# Mutations in a minibinder against UPF0102 protein HOJ77_03100

The target was the bacterial UPF0102 protein HOJ77_03100.

Target sequence: MAKHNKLGKDGELIAFMVLQRDGYNILQTNWKFQKAEVDIIAQKDGFLIFIEVKTRGSKKFGNPSDSIDKKKISLYKDAVEGYLEQYPSELEVRFDVVNIIIGKDETEIEHIPNAF

Starting binder sequence: GLDDVFSLEEIAEQLEKVKDQYGELLEKTSGEDAKKLSKKVKKKAPKLMEDIVEALEAGDEEKLEEKIGKAWMYFFKELVELRPIALKKKAKQ

Co-folded model of the target and the binder:
Amino acid sequence: MAKHNKLGKDGELIAFMVLQRDGYNILQTNWKFQKAEVDIIAQKDGFLIFIEVKTRGSKKFGNPSDSIDKKKISLYKDAVEGYLEQYPSELEVRFDVVNIIIGKDETEIEHIPNAF
Amino acid sequence: GLDDVFSLEEIAEQLEKVKDQYGELLEKTSGEDAKKLSKKVKKKAPKLMEDIVEALEAGDEEKLEEKIGKAWMYFFKELVELRPIALKKKAKQ
């Protein structure tokens, strides 16, 4: 119980370690292009994957929104083009969301492939 | 937190894996940029390991988890920093 808050206060750490455990080859974190910032760029199973990480503490905030607004979707599409200009790839592009709710007694993780 | 998702043993295993991944990629990445990263890691890594050993010898599982997690994040970020260097050099050659 008390040990949860020492390593688990950073949703980024949880997301990175879970994705690595699950075989994702993480290529970039917090990658910026023009107005966009992509939380994670990874590859796995023939996909180049752009991942939005949403993290909240359950007691002080509601659950993370399941949706991504249209402006952010447009920025992610621009980021794909910018990334591929620097790092050409034949992989199929995919957009995922990882939702993380960090509570005192539990952490909930939901990885949604092809979320947008 | 993290120990809701990973046991202490699993966190230690993840640290070992990320160190191995970093080492393997570093071996395959030549050039001055890779040498600079290698020197940085060799300078920092002993302190990270020393902190883990101190927590282990103290029998402080809470501190041990904290120190292993810090080391994991360090090697993970170094690994991620190295990957674009390797990819960009291959793409240009």

All structures and binding outcomes described here were predicted by computation, and none came from an assay.

## 1. F76H

F76H, in helix 3 of the starting binder, was predicted to destabilize the complex strongly. The phenylalanine had packed against target F16, I26 and T29, a largely nonpolar patch spanning a helix and a strand. With histidine, the binder could not be placed reliably on the target. A smaller, more polar ring probably suited this patch poorly, and the starting design remained the parent.

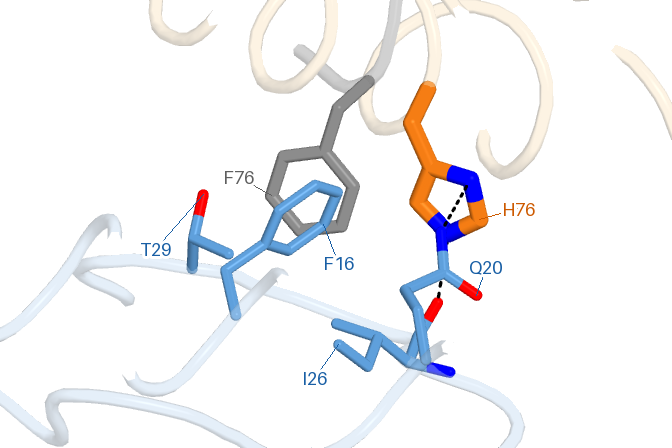
F76H beside target F16, Q20, I26 and T29, with the old side chain in gray, the new one in orange and target residues in blue. Only one of the repeated predictions is pictured each time, with dashes for its possible hydrogen bonds; the text goes by what most predictions agree on, which may be fewer bonds.

## 2. R83M

R83M, further along helix 3, was also predicted to be strongly destabilizing and was discarded. The arginine had hydrogen-bonded to target N25 and the backbone of I26 while packing against I26 and L27. Methionine is long and flexible but cannot donate such bonds, which may explain why no dependable binding arrangement emerged.

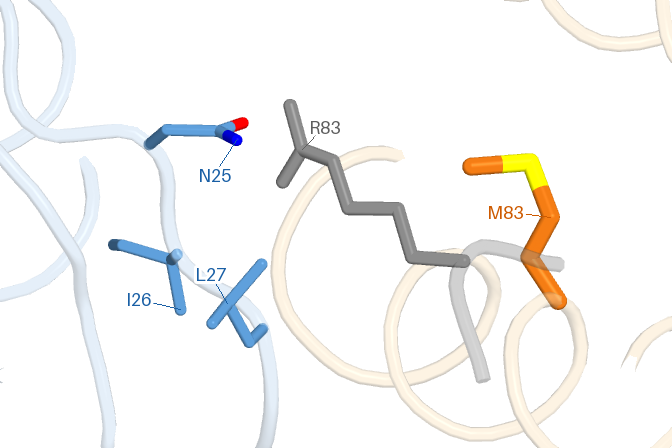
R83M near target N25, I26 and L27, with the variant superimposed on the parent's pose.

## 3. E62R/E66Y

The helix 3 pair E62R/E66Y was predicted to destabilize the complex greatly and was not kept. Neither glutamate had made a steady contact with the target. The new R62 only grazed target K104, and Y66 brushed target D10 and L13, while binder R83 lost its hydrogen bond to target N25. Marginal contacts apparently did not repay the disturbance elsewhere, although the effects of the two mutations could not be separated.

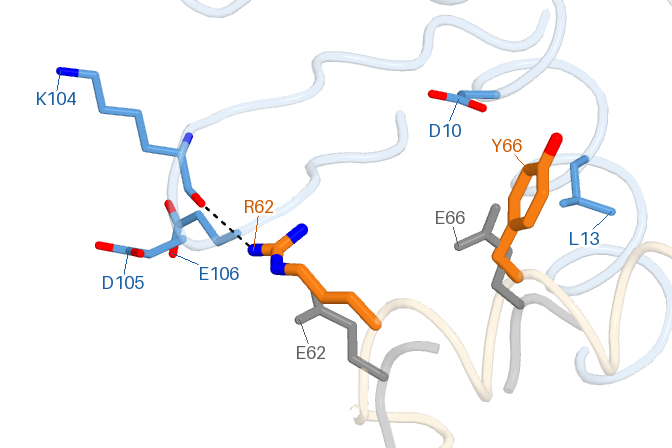
E62R/E66Y near target D10, L13, K104, D105 and E106, with the parent superimposed on the new pose.

## 4. F76L

A large destabilization was predicted for F76L, leaving the parent unchanged. Leucine still packed against target F16 and I26 but no longer against T29, and binder L2 lost its contact with target L13. Hydrophobic character alone therefore seemed insufficient at position 76, where the reach and flat face of the phenyl ring probably mattered as well.

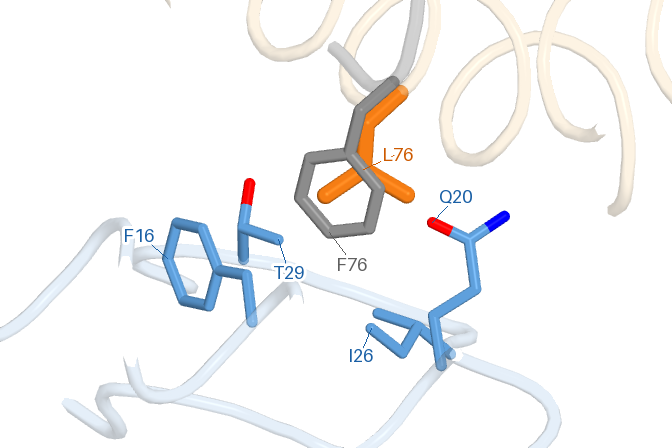
F76L among target F16, Q20, I26 and T29.

## 5. D4E/E61D

D4E/E61D was predicted to leave the stability of the complex about the same and was not carried forward. In the binder's N-terminal loop, D4 had packed against target E106 and T107 and hydrogen-bonded to T107. Glutamate kept that bond and added one to the backbone of target E106, but it also brought its negative charge close to target D105. The gain and the repulsion may have cancelled. Binder position 61, in helix 3, had no lasting target contact with either residue.

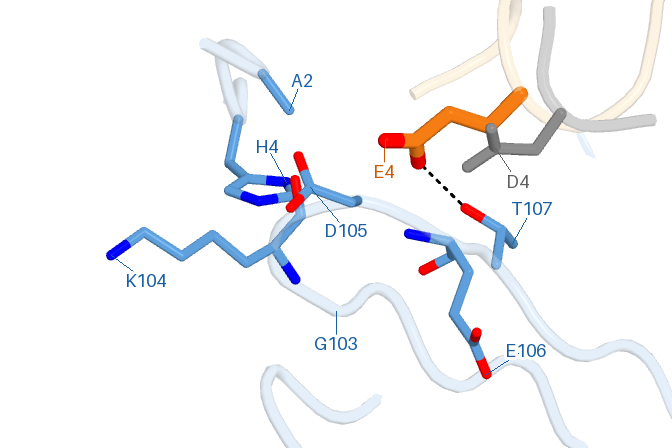
D4E with target A2, H4, G103, K104, D105, E106 and T107.

## 6. L2I/I11M

L2I/I11M was predicted to stabilize the complex, and this variant became the parent. In the N-terminal loop, L2 had lain against target L13, I14 and M17, whereas isoleucine engaged only L13 and I14. In helix 1, I11 had grazed target M17, and methionine made no steady contact. Farther away, binder V80 gained packing against target L27. The local contacts did not explain the improvement, and neither mutation could be credited alone.

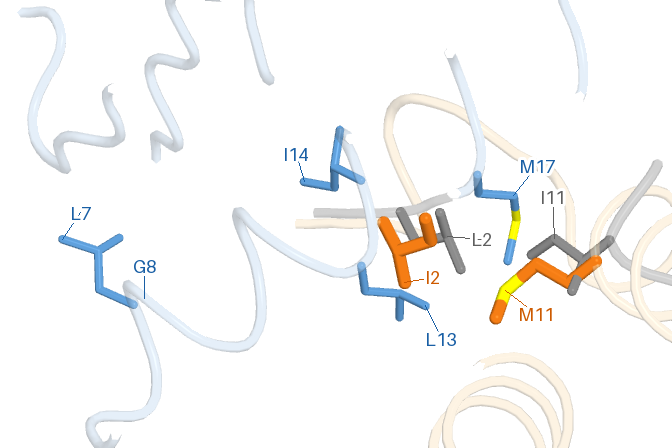
L2I/I11M near target L7, G8, L13, I14 and M17.

## 7. F76W

On the new parent, F76W was predicted to destabilize the complex severely and was dropped. The parent's F76 packed against target F16, Q20, I26 and T29, but the tryptophan variant had no well-defined placement. Tryptophan is aromatic like phenylalanine, so its bulkier double ring may simply have exceeded the available space.

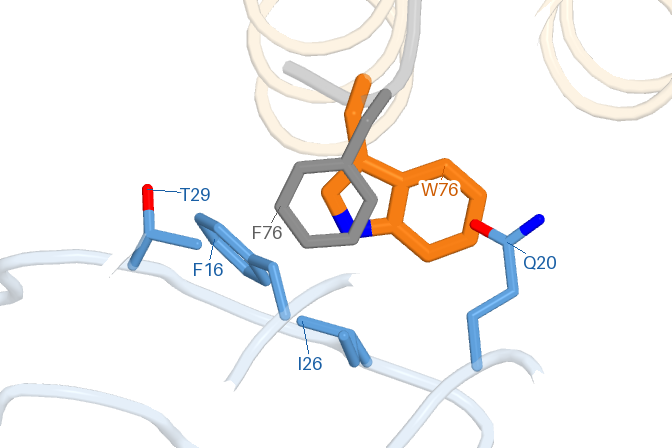
F76W alongside target F16, Q20, I26 and T29.

## 8. W72R

W72R, in helix 3, brought a large predicted destabilization and was rejected. The tryptophan had covered L13, F16, M17 and Q20 along the target helix. Arginine offered only a hydrogen bond to target Q20, and the binder shifted. Binder M73 and F76 found new contacts on the target strand, but the N-terminal loop lost the G1 bond to target T107 and the I2 packing against target L13 and I14. The broad indole ring appeared to help anchor the whole binder, a role that a flexible, charged chain did not fill.

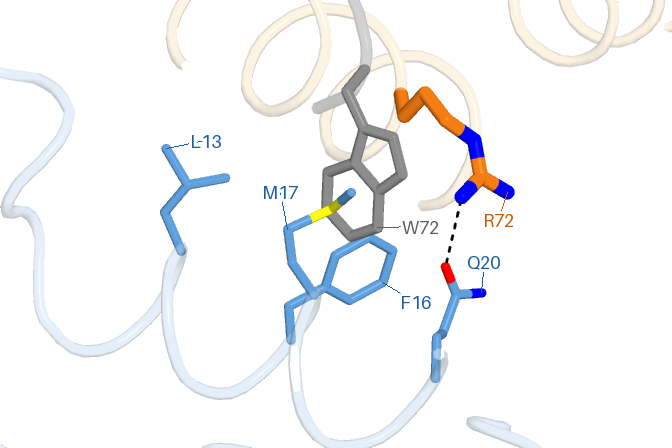
W72R opposite target L13, F16, M17 and Q20.

## 9. F76H

F76H, now made in the L2I/I11M parent, was again predicted to be strongly destabilizing and was not retained. This time the complex could be modelled, and histidine touched target F16 and I26 without packing against Q20 or T29. Binder Q21 and R83 both lost hydrogen bonds to target Q20, and V80 left target L27. A poor fit at position 76 thus seemed to loosen the surrounding interface too.

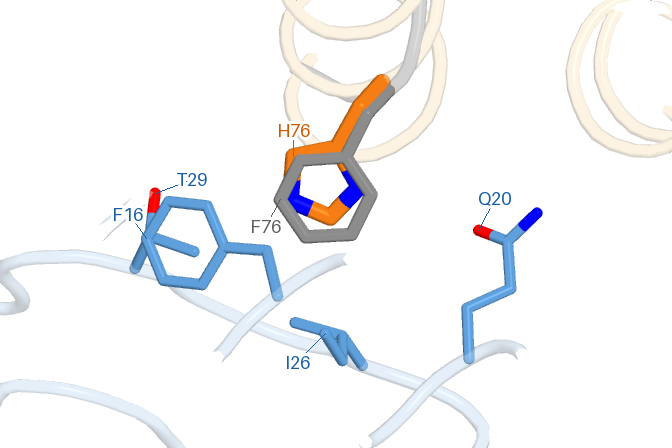
F76H with target F16, Q20, I26 and T29.

## 10. F76Y

F76Y was predicted to destabilize the complex greatly, so the parent stood. Tyrosine preserved the contacts with target F16 and I26 but lost those with Q20 and T29. The packing of binder V80 on target L27 and the bond from R83 to target Q20 also disappeared. Tyrosine adds only a hydroxyl group, which found no hydrogen-bond partner on the target and may have been costly to accommodate.

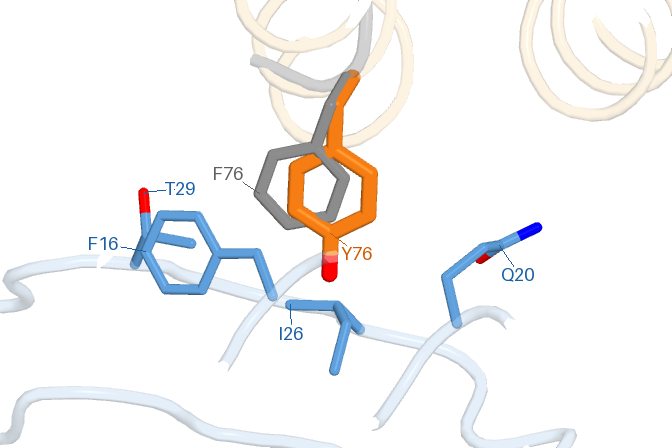
F76Y beside target F16, Q20, I26 and T29.

## 11. V18Y/W72L

V18Y/W72L, in binder helices 1 and 3, was predicted to be severely destabilizing and was set aside. Leucine reduced the tryptophan's broad coverage to a glancing contact with target L13. Binder V18 had only skimmed target Q20, whereas Y18 packed against target L13 and F16. The binder moved, with M73 leaving target F16 for K9 and D10. Loss of the indole was a plausible cause, given the shift with W72R, but the new tyrosine may also have contributed.

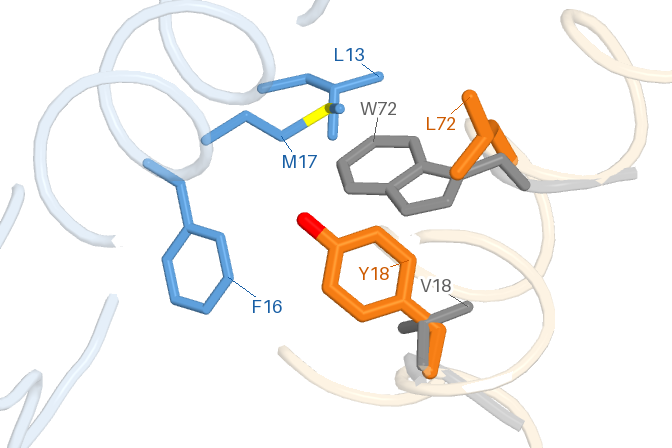
V18Y/W72L near target L13, F16 and M17, with the parent superimposed on the new pose.

## 12. W72Y

W72Y was predicted to destabilize the complex, though less severely than W72R, and was not adopted. Tyrosine retained packing against target L13, F16, M17 and Q20 and added a hydrogen bond to the F16 backbone. Binder M11 and L87 gained contacts with target M17 and Y87, respectively, but F76 lost target Q20, and V80 lost target I26 and L27. A smaller aromatic ring appeared to substitute only partly for tryptophan, even with an extra hydrogen bond.

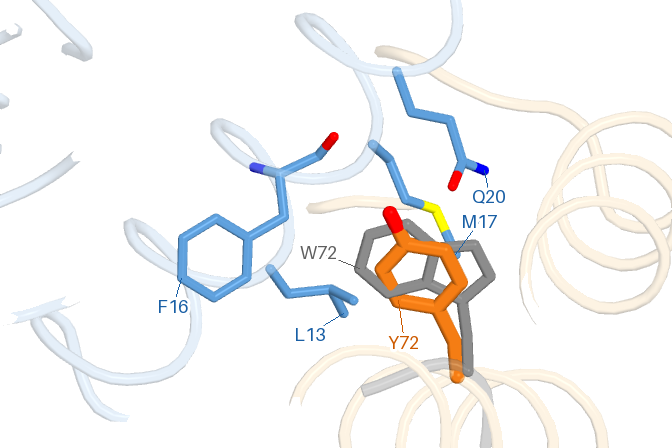
W72Y facing target L13, F16, M17 and Q20.

## 13. K88R

K88R, near the end of helix 3, made essentially no difference to predicted stability, and the parent kept its lysine. Both side chains packed against Y87 in a target loop, and arginine also hydrogen-bonded to it. Binder R83 gained packing on target I26, while V80 lost target L27. A hydrogen bond at the rim of an interface competes with water, which may be why this one brought no evident benefit.

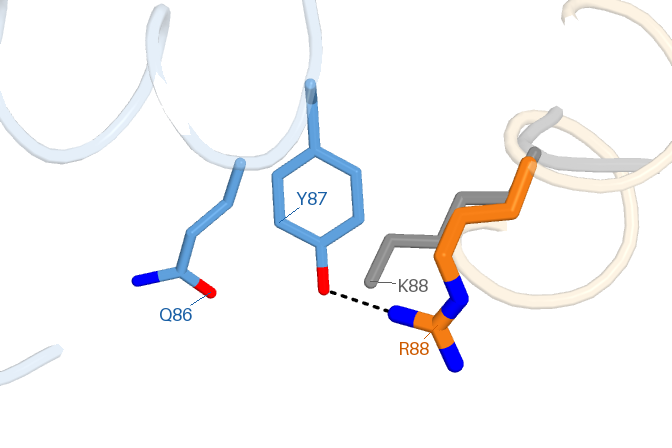
K88R next to target Q86 and Y87.

## 14. F6Y

Strong destabilization was predicted for F6Y, in the N-terminal loop, and the variant was discarded. The phenylalanine had rested against M17, V18 and R21 on the target helix, whereas tyrosine yielded no trustworthy bound structure. As at position 76, the added hydroxyl may have lacked room or paid a penalty for leaving water.

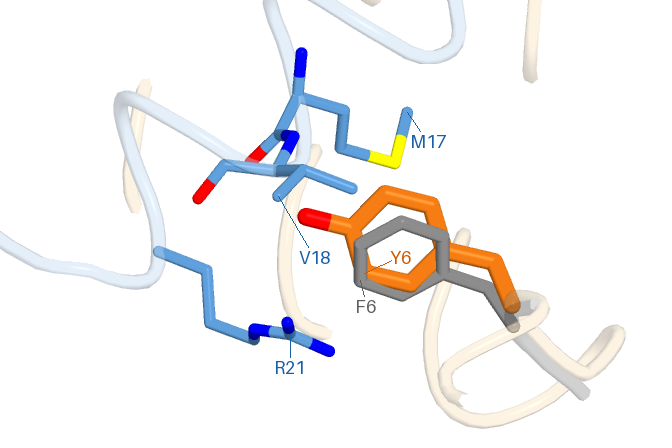
F6Y near target M17, V18 and R21, with the variant superimposed on the parent's pose.

## 15. V5F/F76M

V5F/F76M was predicted to destabilize the complex, and neither mutation was kept. In the binder loop, F5 extended the valine's contacts with target T107 and I109 to include I14, V18 and E108, and its backbone hydrogen-bonded to target R21. M76, however, held only target Q20 and I26, giving up F16 and T29, and binder R83 lost its bond to target Q20. The penalty was smaller than for the single mutations of F76. Either F5 compensated in part or methionine was better tolerated, and this pair could not distinguish the two.

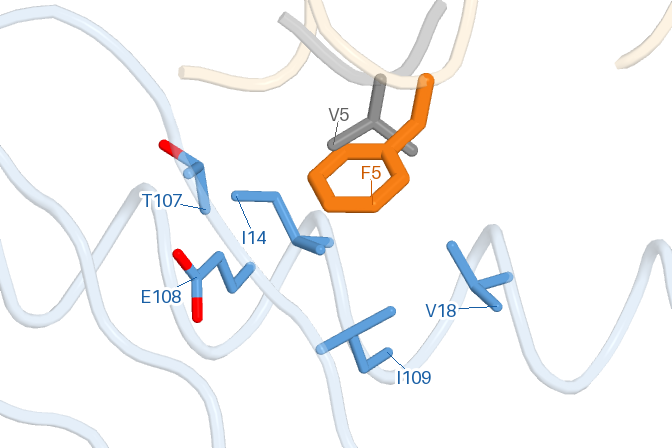
V5F among target I14, V18, T107, E108 and I109.

## 16. D4S/F76H

D4S/F76H was predicted to destabilize the complex strongly and did not replace the parent. Serine kept the aspartate's packing on target E106 and its hydrogen bond to T107, and it added a bond to the T107 backbone. Histidine again packed only against target F16 and I26, and binder R83 lost its bond to target Q20. Since F76H alone had been similarly damaging, it probably accounted for the result, leaving the value of D4S unknown.

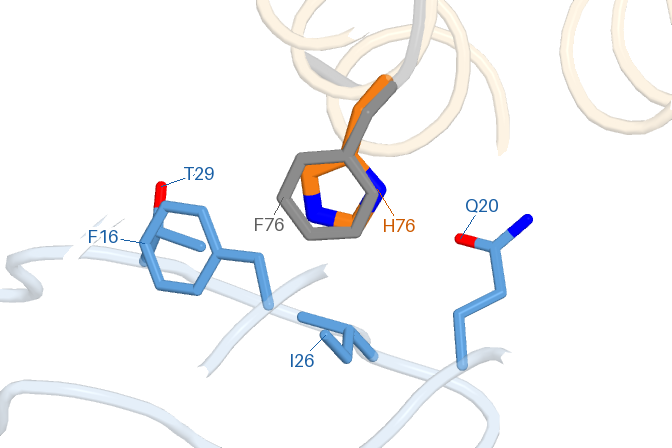
The F76H mutation with target F16, Q20, I26 and T29.

## 17. G1E

G1E, at the binder's N terminus, was predicted to be destabilizing and was dropped. The backbone hydrogen bond to target T107 survived, and the new side chain packed against target K6 and formed a salt bridge with it. It also lay close to the negative charge of target D10. That repulsion, or the loss of glycine's backbone freedom, may have outweighed the salt bridge.

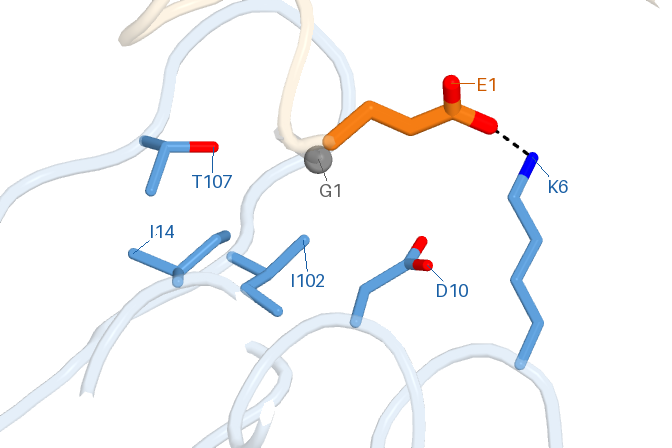
G1E with target K6, D10, I14, I102 and T107.

## 18. F76N

F76N produced a large predicted destabilization and was rejected. Where phenylalanine had packed against target F16, Q20, I26 and T29, asparagine merely brushed F16, I26 and T29. Binder Q14 gained a hydrogen bond to target Q20, but binder Q21 and R83 lost theirs. The amide was probably both too short and too polar for this patch.

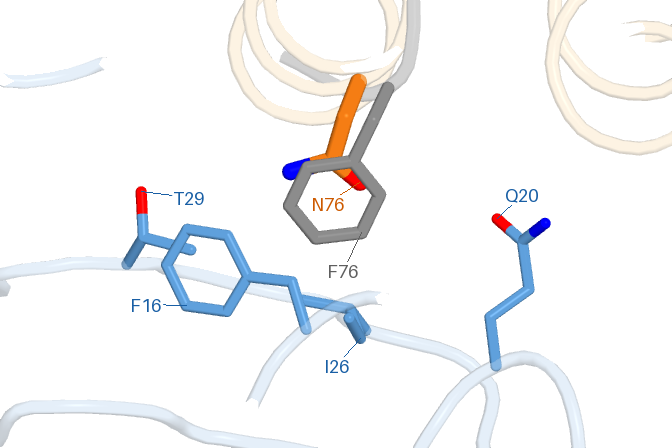
F76N near target F16, Q20, I26 and T29.

## 19. P84Q

P84Q, in helix 3, was predicted to stabilize the complex and was carried forward. Proline had packed against target Y87. Glutamine instead engaged the target strand, hydrogen-bonding to the backbone of L27 and both bonding to and packing against Q28, while binder V80 lost its own contact with Q28. The amide plausibly extended the polar attachment made by the neighbouring R83. Removing a proline, which lacks the backbone NH used in helical hydrogen bonds, may also have helped.

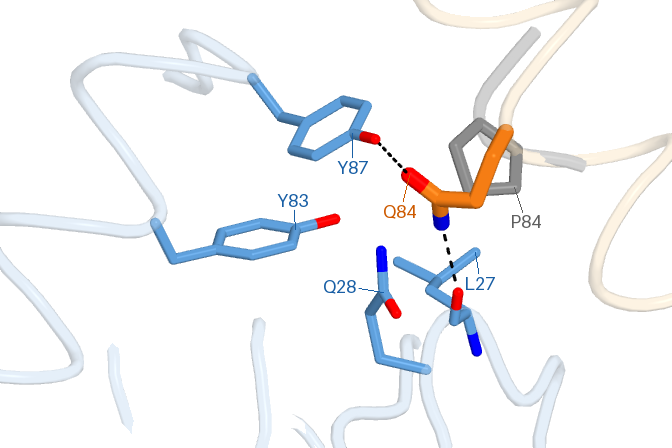
P84Q with target L27, Q28, Y83 and Y87.

## The resulting design

The best design carried L2I/I11M/P84Q and was predicted to form a much more stable complex than the starting binder.

Final binder sequence: GIDDVFSLEEMAEQLEKVKDQYGELLEKTSGEDAKKLSKKVKKKAPKLMEDIVEALEAGDEEKLEEKIGKAWMYFFKELVELRQIALKKKAKQ

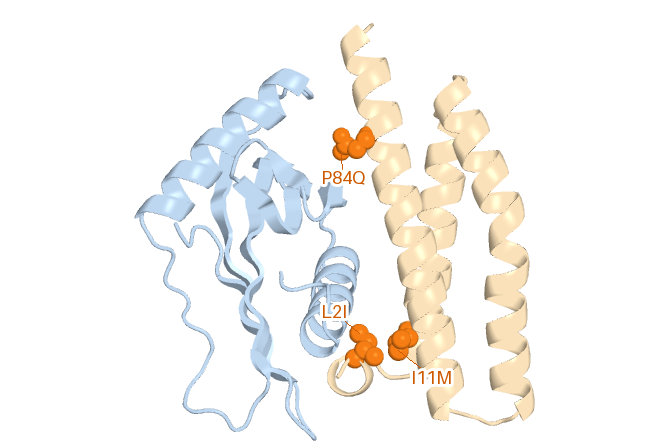
The final complex, with the target in pale blue, the binder in pale orange and the side chains changed by L2I/I11M/P84Q as orange spheres.

## What this target wants from a binder

The predictions favored three aromatic anchors on the binder: W72 across target L13, F16, M17 and Q20; F76 between target F16 and Q20 on the helix and I26 and T29 on the strand; and F6 against target M17, V18 and R21. Shape seemed to matter as much as hydrophobicity. Every variant that replaced one of these residues fared worse, even when the replacement was another aromatic ring.

Along the target strand from N25 to Q28, the predictions favored long polar side chains able to hydrogen-bond to both backbone and side chains, namely arginine at binder position 83 and glutamine at 84. Nonpolar V80 and L87 packed beside them. In the N-terminal loop, the preferred design had G1 and D4 bonded to target T107, with hydrophobic I2 against target L13 and I14 and V5 against target T107 and I109. The advantage of I2 was seen only together with M11.

The predictions argued against shrinking, enlarging or adding polarity to the aromatic anchors, and against removing the hydrogen-bond donors of R83. They gave no support to placing acidic groups near target D10 or D105. An added contact was often not enough to improve predicted binding, particularly when established packing was lost in exchange.